# Fitting a minibinder to a DUF5063 protein

A tryptophan surrounded by acidic side chains was the landmark of the site we will look at today. It belonged to our target, a DUF5063 domain-containing protein from Bacteroidota, shown here as what may be a single domain.

Target sequence: MQEEGTPVHNYVYSSALVEFVRAANAFCAFLEQLKDTEGRTFIVDSVKHLSTVYASIINTGETEPVLESPSEPAVTEQEWSELFQRIAMILGPYNDILRMVDEGEFDRSELVNHTISEDLADIYQELRDFTTIYSRGMEELMNDAAWELKEHFAEHWGAKLLRALQALHLLYVRGIDPGEKE

The starting 93-residue minibinder: MEKEDRKELKKGASKLKELRSKVWKLFAYMGMGDFSPERVELAERLFEKAERELEELAEEYKDYPEVVEKVEKVMEKLEEAFEEYEEEVEEEE

Predicted structure:
């Protein structure tokens, strides 16, 4: 029997958070299933997933953390790197965000390229770390992971999502298909 | 632990996660085996940026030894990996 009225319980099972979890899992599954995905299909599906994730996280309410320890990570360096490289292979030369968005939104001082693959792999890490904890059903852990994810959204991955989405949007409207040779 | 300290500790862990993925990006580039001058220069710049940002994070969270210790471990791995990379570059001379 659920204990009614506790803030943690009500938050982690709120319809808004449940819908966000659904969107996050779908996004992560989409990236985990990239094998011989066509470049054009990848662009279109990425735009749809990023838009859905962004809208759904905005819809979630606020909470407060209740545990002292930070949430445990789930995504490994190997998993991050394989995804990073896979996306880079799919997009080829179109992976470089500098060539696809307004240059006024990047730091050129270090000669460091920003890539769609890096942003998506980072977003994947944030979402998969969270959904892994959420799936365990321990409400205080779920609550704190959600709080951390929303703080990270405000500080880092929200902006990364918008940056990657802008680049992918341009590829979409320009009819780019990275896998076609012309 | 007070609520504010709890939140600050969690924020430090988040910032370290972000920097660790930047270190992972550098490791991916160094692992490609491309020792052209352009790639070596890029790896060096990524290393310098990662090192600087890790040092800044350690200073920002100097009152939280748990965060500082983890930053120092990441820094140590970064420096060791880059040192090995530099040796490989010299061997390809």
């Amino acid at each position: 029997m659920q204990e009614e009225g506790t803030p943690v319980h009500n938050y982690v099972y709120s319809s808004a958070l449940v819908e966000f979890v659904r969107a996050a899992n779908a996004f992560c599954a989409f990236l985990e299933q990239l094998k011989d995905t066509e470049g054009r299909t990848f662009i279109v599906d990425s735009v749809k997933h990023l838009s859905t994730v962004y809208a759904s996280i905005i819809n979630t309410g606020e909470t407060e953390p209740v545990l002292e320890s930070p949430s445990e990570p789930a995504v490994t360096e190997q998993e991050w790197s394989e995804l990073f490289q896979r996306i880079a292979m799919i997009l080829g030369p179109y992976n470089d965000i500098l060539r696809m968005v307004d240059e006024g939104e990047f730091d050129r001082s270090e000669l460091v390229n920003h890539t769609i693959s890096e942003d998506l792999a980072d977003i994947y890490q944030e979402l998969r770390d969270f959904t892994t904890i959420y799936s365990r059903g321990m409400e205080e852990l779920m609550n704190d992971a959600a709080w951390e994810l929303k703080e990270h959204f405000a500080e880092h991955w929200g902006a990364k999502l918008l940056r990657a989405l802008q680049a992918l949007h341009l590829l979409y409207v320009r009819g780019i298909d990275p896998g076609e040779k012309e | 632990m007070e609520k504010e300290d709890r939140k600050e500790l969690k924020k430090g862990a988040s910032k370290l996660k972000e920097l660790r993925s930047k270190v992972w990006k550098l490791f991916a580039y160094m692992g490609m085996g491309d020792f052209s001058p352009e790639r070596v220069e890029l790896a060096e710049r990524l290393f310098e940026k990662a090192e600087r940002e890790l040092e800044e994070l350690a200073e920002e969270y100097k009152d939280y030894p748990e965060v500082v210790e983890k930053v120092e471990k990441v820094m140590e791995k970064l420096e060791e990996a880059f040192e090995e990379y530099e040796e490989e570059v010299e061997e390809e001379e």

That tryptophan was the target's W147. The binder laid its first helix across the site, from the target's E64–P70 loop and W147, past an acidic stretch around D122, to W80 and F84.

A script chose the mutations, and each candidate was built on the best design so far, which I will call the template. Every structure and every effect on binding came from a prediction model, not from the bench.

## M1K/K7E

With M1K/K7E, binding was expected to decrease relative to the template, our starting design. The binder's M1 had rested against the target's E68 and formed a backbone hydrogen bond with it. K7, on the first helix, had paired with the target's E64 and lain against P65 and W147. Neither replacement kept a steady contact. Placing a negative charge near E64 plausibly hurt, though the loss at M1 may have mattered too.

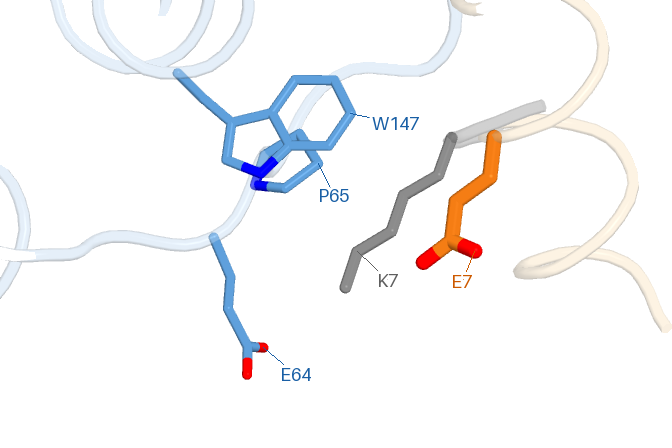
K7E near the target's E64, P65 and W147, with the old side chain gray, the new one orange and target residues blue. Throughout, dashed lines are the polar contacts of just the one model drawn; only those that persist from model to model count as bonds in the text.

## E18H/K49I

From what the model said, E18H/K49I likely enhanced binding. The binder's E18 had formed a salt bridge with the target's K160, but also sat near the like charge of D122. Histidine gave up both and settled against the target's H156. Position 49, on the second helix, went from grazing the target to no steady contact. Relief of repulsion seemed the likelier explanation, and both mutations entered the template.

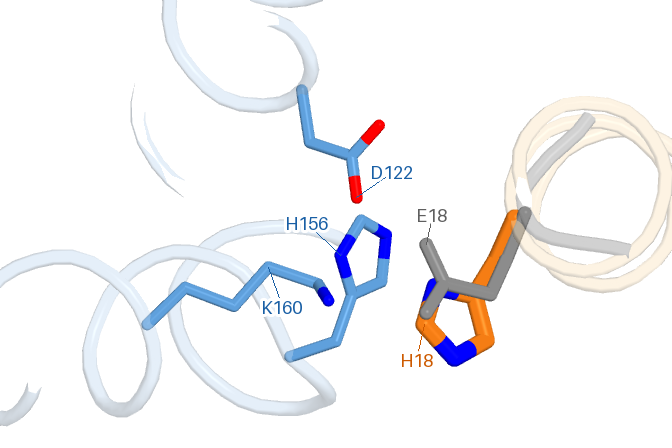
E18H beside the target's D122, H156 and K160.

## F27R/I49K

Benchmarked against the template, F27R/I49K came out about equal in predicted binding. The binder's F27 had only brushed the target's E77, and arginine made a salt bridge there, while the restored K49 found no steady partner. An attractive new charge pair thus brought no evident gain, perhaps because water competes well for exposed charges. The template stayed.

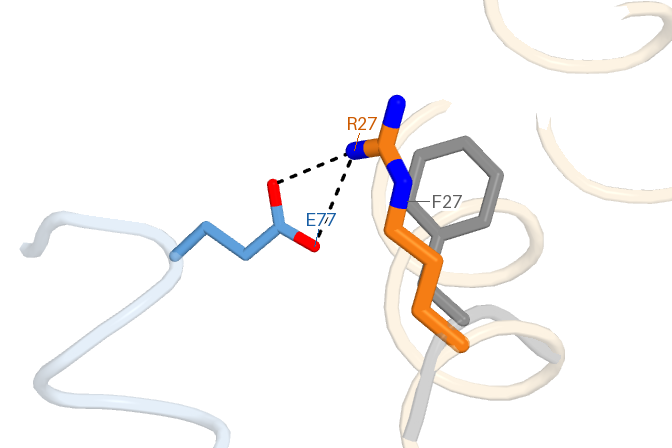
F27R next to the target's E77.

## K3R/W24K

When K3R/W24K was introduced, predicted binding declined sharply, and the model could no longer place the binder with confidence. The binder's K3 had held no steady contact, whereas W24 had spread its ring over the target's T76, E77, W80 and Q125. A flexible lysine cannot supply that broad, flat surface, so I would suspect the lost tryptophan. The pair was dropped.

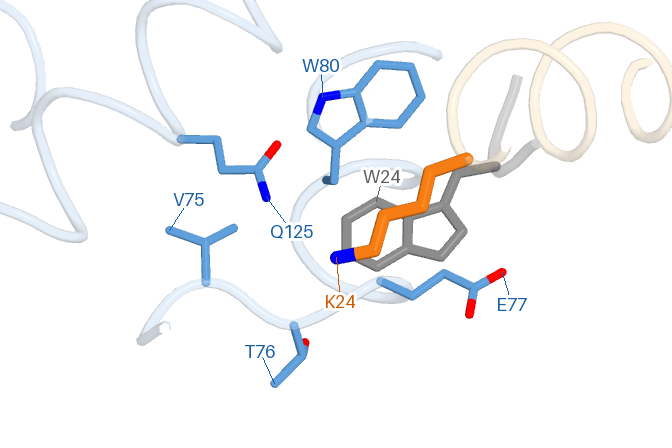
W24K with the target's V75, T76, E77, W80 and Q125.

## K7R/K10L

In the prediction, K7R/K10L underperformed the template. The binder's R7 preserved the salt bridge to the target's E64, though it left P65. K10 had packed among the target's P65, P70, W147 and E148, hydrogen-bonded to the backbone of L67 and S69, and paired with D144 and E148. Leucine retained only the packing on W147 and E148. Losing that polar network probably explained the decline, and neither mutation was kept.

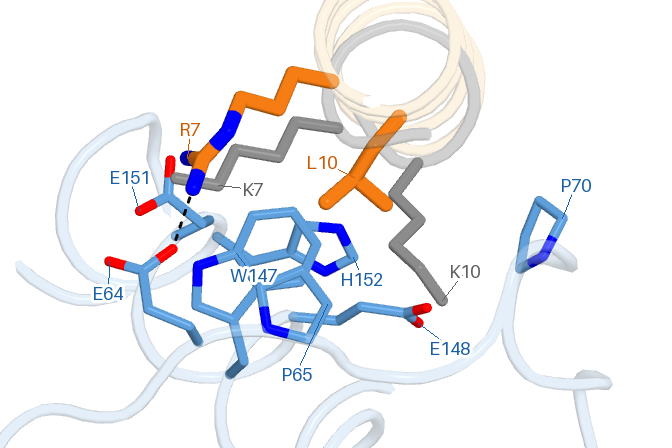
K7R and K10L among the target's E64, P65, P70, W147 and E148.

## K3L/R6K

For K3L/R6K, binding was expected to increase over the template. Near the start of the binder's helix, leucine packed against the target's P65, where K3 had made no steady contact. K6 let go of P65, stayed along V66, L67 and E68, and moved its backbone-directed hydrogen bond from L67 to V66. Leucine suits a nonpolar proline ring, but the credit could not be divided. Both were carried forward.

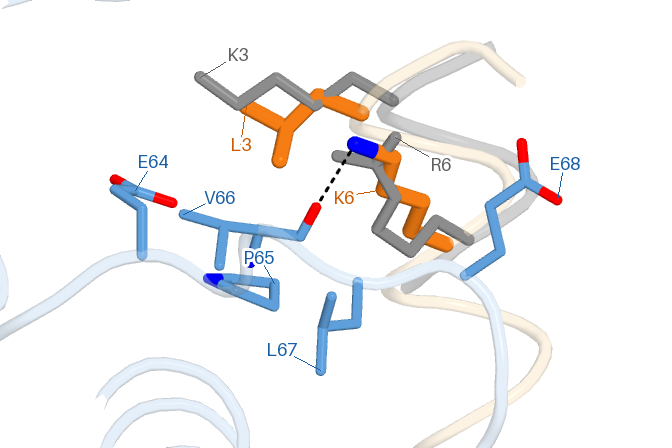
K3L and R6K along the target's loop from E64 to E68.

## L9Q/A28V

The model suggested that L9Q/A28V likely diminished binding. The binder's position 9 only skimmed the target's loop, before and after. A28 had sat against the target's F84, and valine reached S81 and Q85 as well. More contact did not help here. Valine may have crowded the spot, and its branching suits a helix less well than alanine. The template was unchanged.

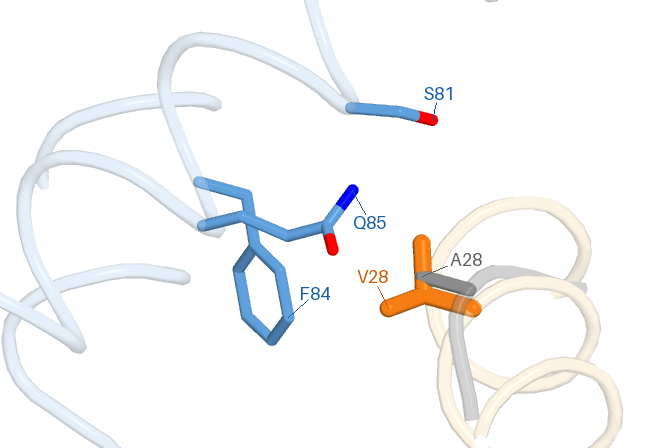
A28V facing the target's S81, F84 and Q85.

## S14G/K25R

Set against the template, S14G/K25R placed higher for predicted binding. Glycine at the binder's position 14 largely gave up serine's contact with the target's H152. R25 kept the salt bridge to the target's E118 and the hydrogen bond to the N113 backbone, and now lay against N113 instead of W80 and F84. The binder's H18 also gained a hydrogen bond to the target's K160. The helix may have seated better, though no single contact accounted for the gain. This became the template.

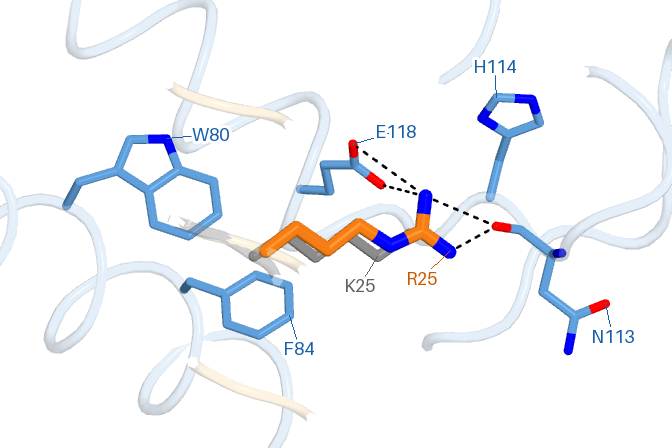
K25R with the target's W80, F84, N113, H114 and E118.

## S21Q/R45E

When S21Q/R45E went into the template, predicted binding held steady. The binder's S21 had hydrogen-bonded to the target's D122. The longer glutamine reached that residue's backbone, plus Q125 and K160, while position 45 on the second helix remained without a steady contact. The added bonds may only have repaid the cost of ordering a flexible side chain. Neither mutation was adopted.

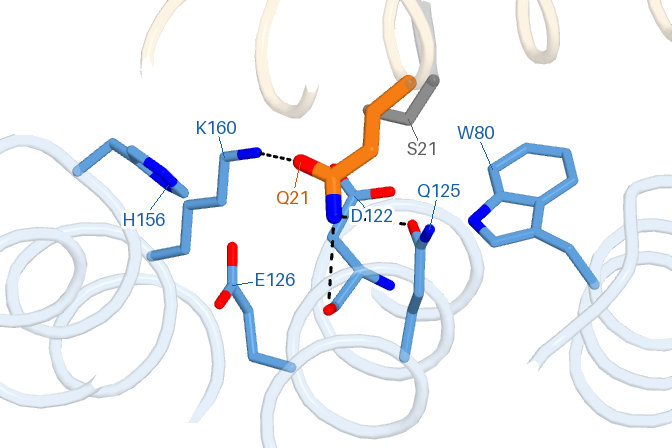
S21Q near the target's D122, Q125 and K160.

## K10R/A13R

The modelled binding of K10R/A13R paralleled the template's. Arginine at the binder's position 10 reproduced lysine's network, including the salt bridges to the target's D144 and E148. R13 rested on the target's P70, just as alanine had. Position 10 therefore seemed to accept either long, positive side chain. The template remained.

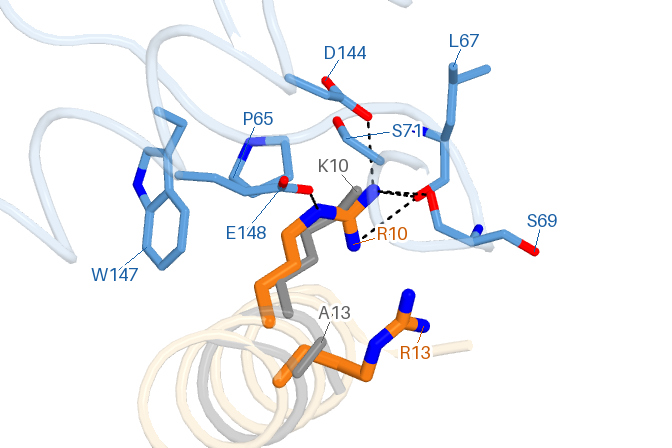
K10R and A13R with the target's P65, L67, S69, D144, W147 and E148.

## H18Q/W24T

With H18Q/W24T, binding was expected to fall below the template's. The binder's Q18 still lay against the target's H156 but lost the hydrogen bond to K160. T24 touched the target's E77 and W80 but no longer reached T76. A second replacement of W24 had now accompanied a decline, suggesting that the large ring mattered, although Q18 could have contributed. Both were discarded.

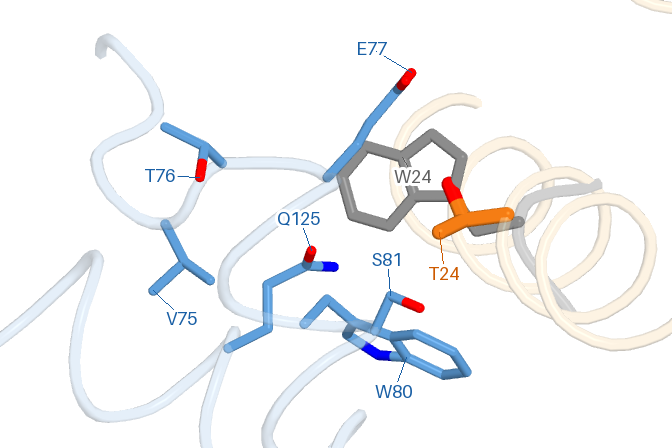
W24T beside the target's T76, E77 and W80.

## L3K/K6Y

According to the model, L3K/K6Y likely had no real effect on binding. The binder's K3 exchanged leucine's packing on the target's P65 for a hydrogen bond to its backbone. Y6 lay along the target's V66, L67 and E68 without lysine's hydrogen bond. These trades may have cancelled, so leucine did not look indispensable. The template was retained.

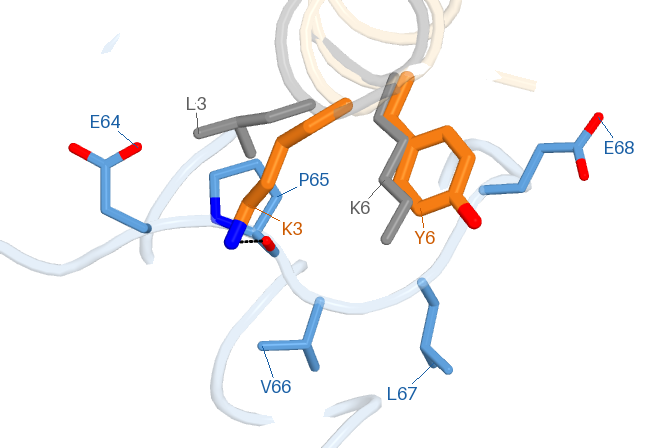
L3K and K6Y against the target's E64, P65, V66, L67 and E68.

## R45E/I49K

Compared with the template, R45E/I49K was rated about the same for predicted binding. Both positions lay on the binder's second helix. Neither had held a steady contact, and afterward K49 merely grazed the target's V112. Restoring that lysine had again carried no apparent cost, which pointed to E18H as the source of the earlier gain. The template stood.

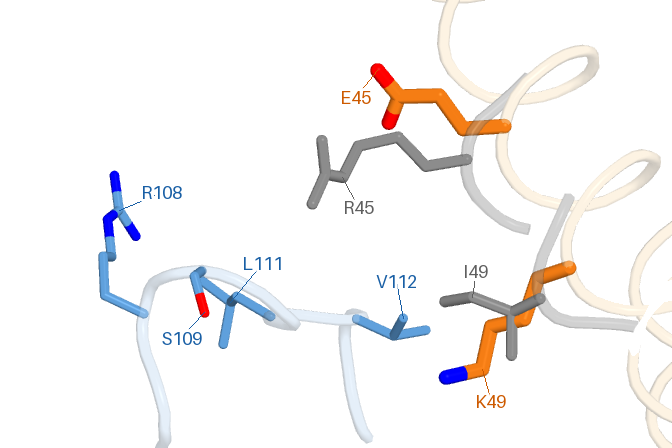
R45E and I49K with the target's R108, S109, L111 and V112.

## K10R/F27L

Once K10R/F27L was introduced, predicted binding stayed level. The binder's R10 again kept the hydrogen bonds to the target's loop backbone and the salt bridges to D144 and E148. L27, like phenylalanine, hardly reached the target's E77. With the chemistry preserved at one position and little to lose at the other, a tie made sense, and the template was left alone.

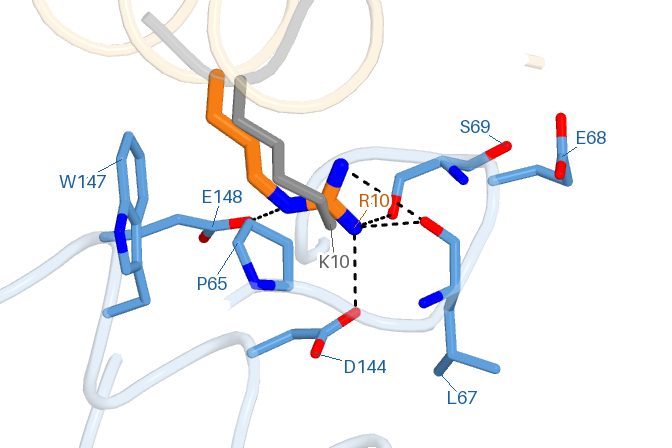
K10R among the target's P65, L67, S69, D144, W147 and E148.

## L9R/K17R

The L9R/K17R candidate fell short of the template in modelled binding. The binder's R9 turned a glancing contact into a salt bridge with the target's E68. R17 kept lysine's contacts with the target's Q125 and D129 and added a bridge to E126. Meanwhile, the binder's M1 lost its hold on E68, and H18 its bond to the target's K160. The new pairings may have displaced useful ones, and the mutations were not kept.

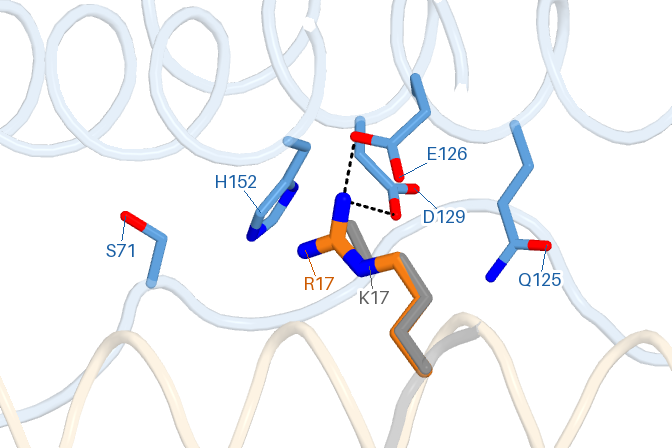
K17R near the target's Q125, E126 and D129.

## H18F/S21L

For H18F/S21L, binding was expected to stay level with the template. The binder's F18 still leaned on the target's H156, without the hydrogen bond to K160. L21 replaced serine's hydrogen bond to the target's D122 with packing on D122 and Q125. Nonpolar contact apparently could stand in for these polar bonds, but offered no advantage, so the template stayed.

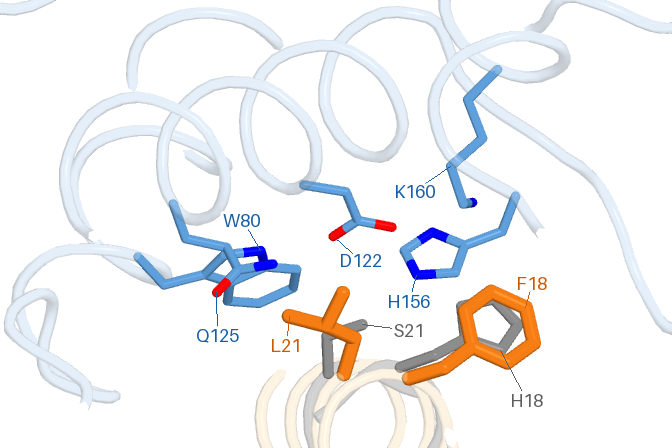
H18F and S21L with the target's W80, D122, Q125, H156 and K160.

## What this target wants from a binder

The best design carried K3L/R6K/S14G/E18H/K25R/K49I. It was predicted to bind far better than the start, with a confidently modelled interface.

Final sequence: MELEDKKELKKGAGKLKHLRSKVWRLFAYMGMGDFSPERVELAERLFEIAERELEELAEEYKDYPEVVEKVEKVMEKLEEAFEEYEEEVEEEE

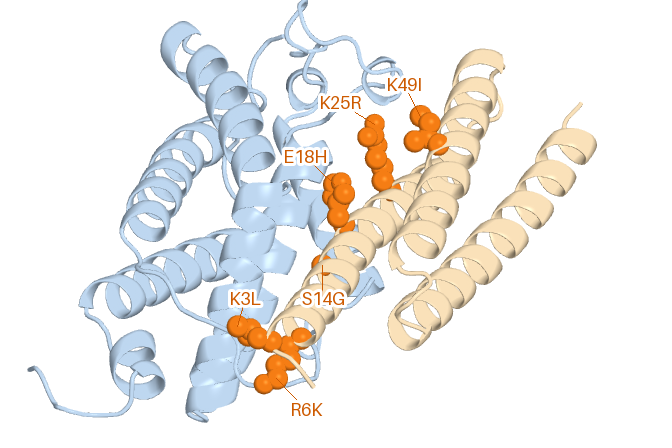
The final complex, with the target pale blue, the binder pale orange and side chains that differ from the start as orange spheres.

Remember that mutations came in pairs, so these lessons are inferences. The predictions favored a helix anchored at two binder positions. Position 10 suited lysine or arginine, lying against the target's W147 while reaching D144, E148 and the loop backbone. Position 24 suited tryptophan, spread over the target's T76, E77 and W80.

Around those anchors, they favored positive side chains at binder positions 7, 17 and 25, facing the target's E64, D129 and E118, with lysine retained at 7 and 17 and arginine at 25. They also favored a neutral ring at 18 against the target's H156, a small alanine at 28 against F84, and the starting methionine beside E68. Binder positions 3, 6, 13, 21, 27, 45 and 49 appeared more forgiving.

The predictions argued against glutamate at binder positions 7 or 18, removing the charge at 10, or replacing the ring at 24. And on this target, adding salt bridges or extra contacts was never, by itself, a reliable sign of better predicted binding.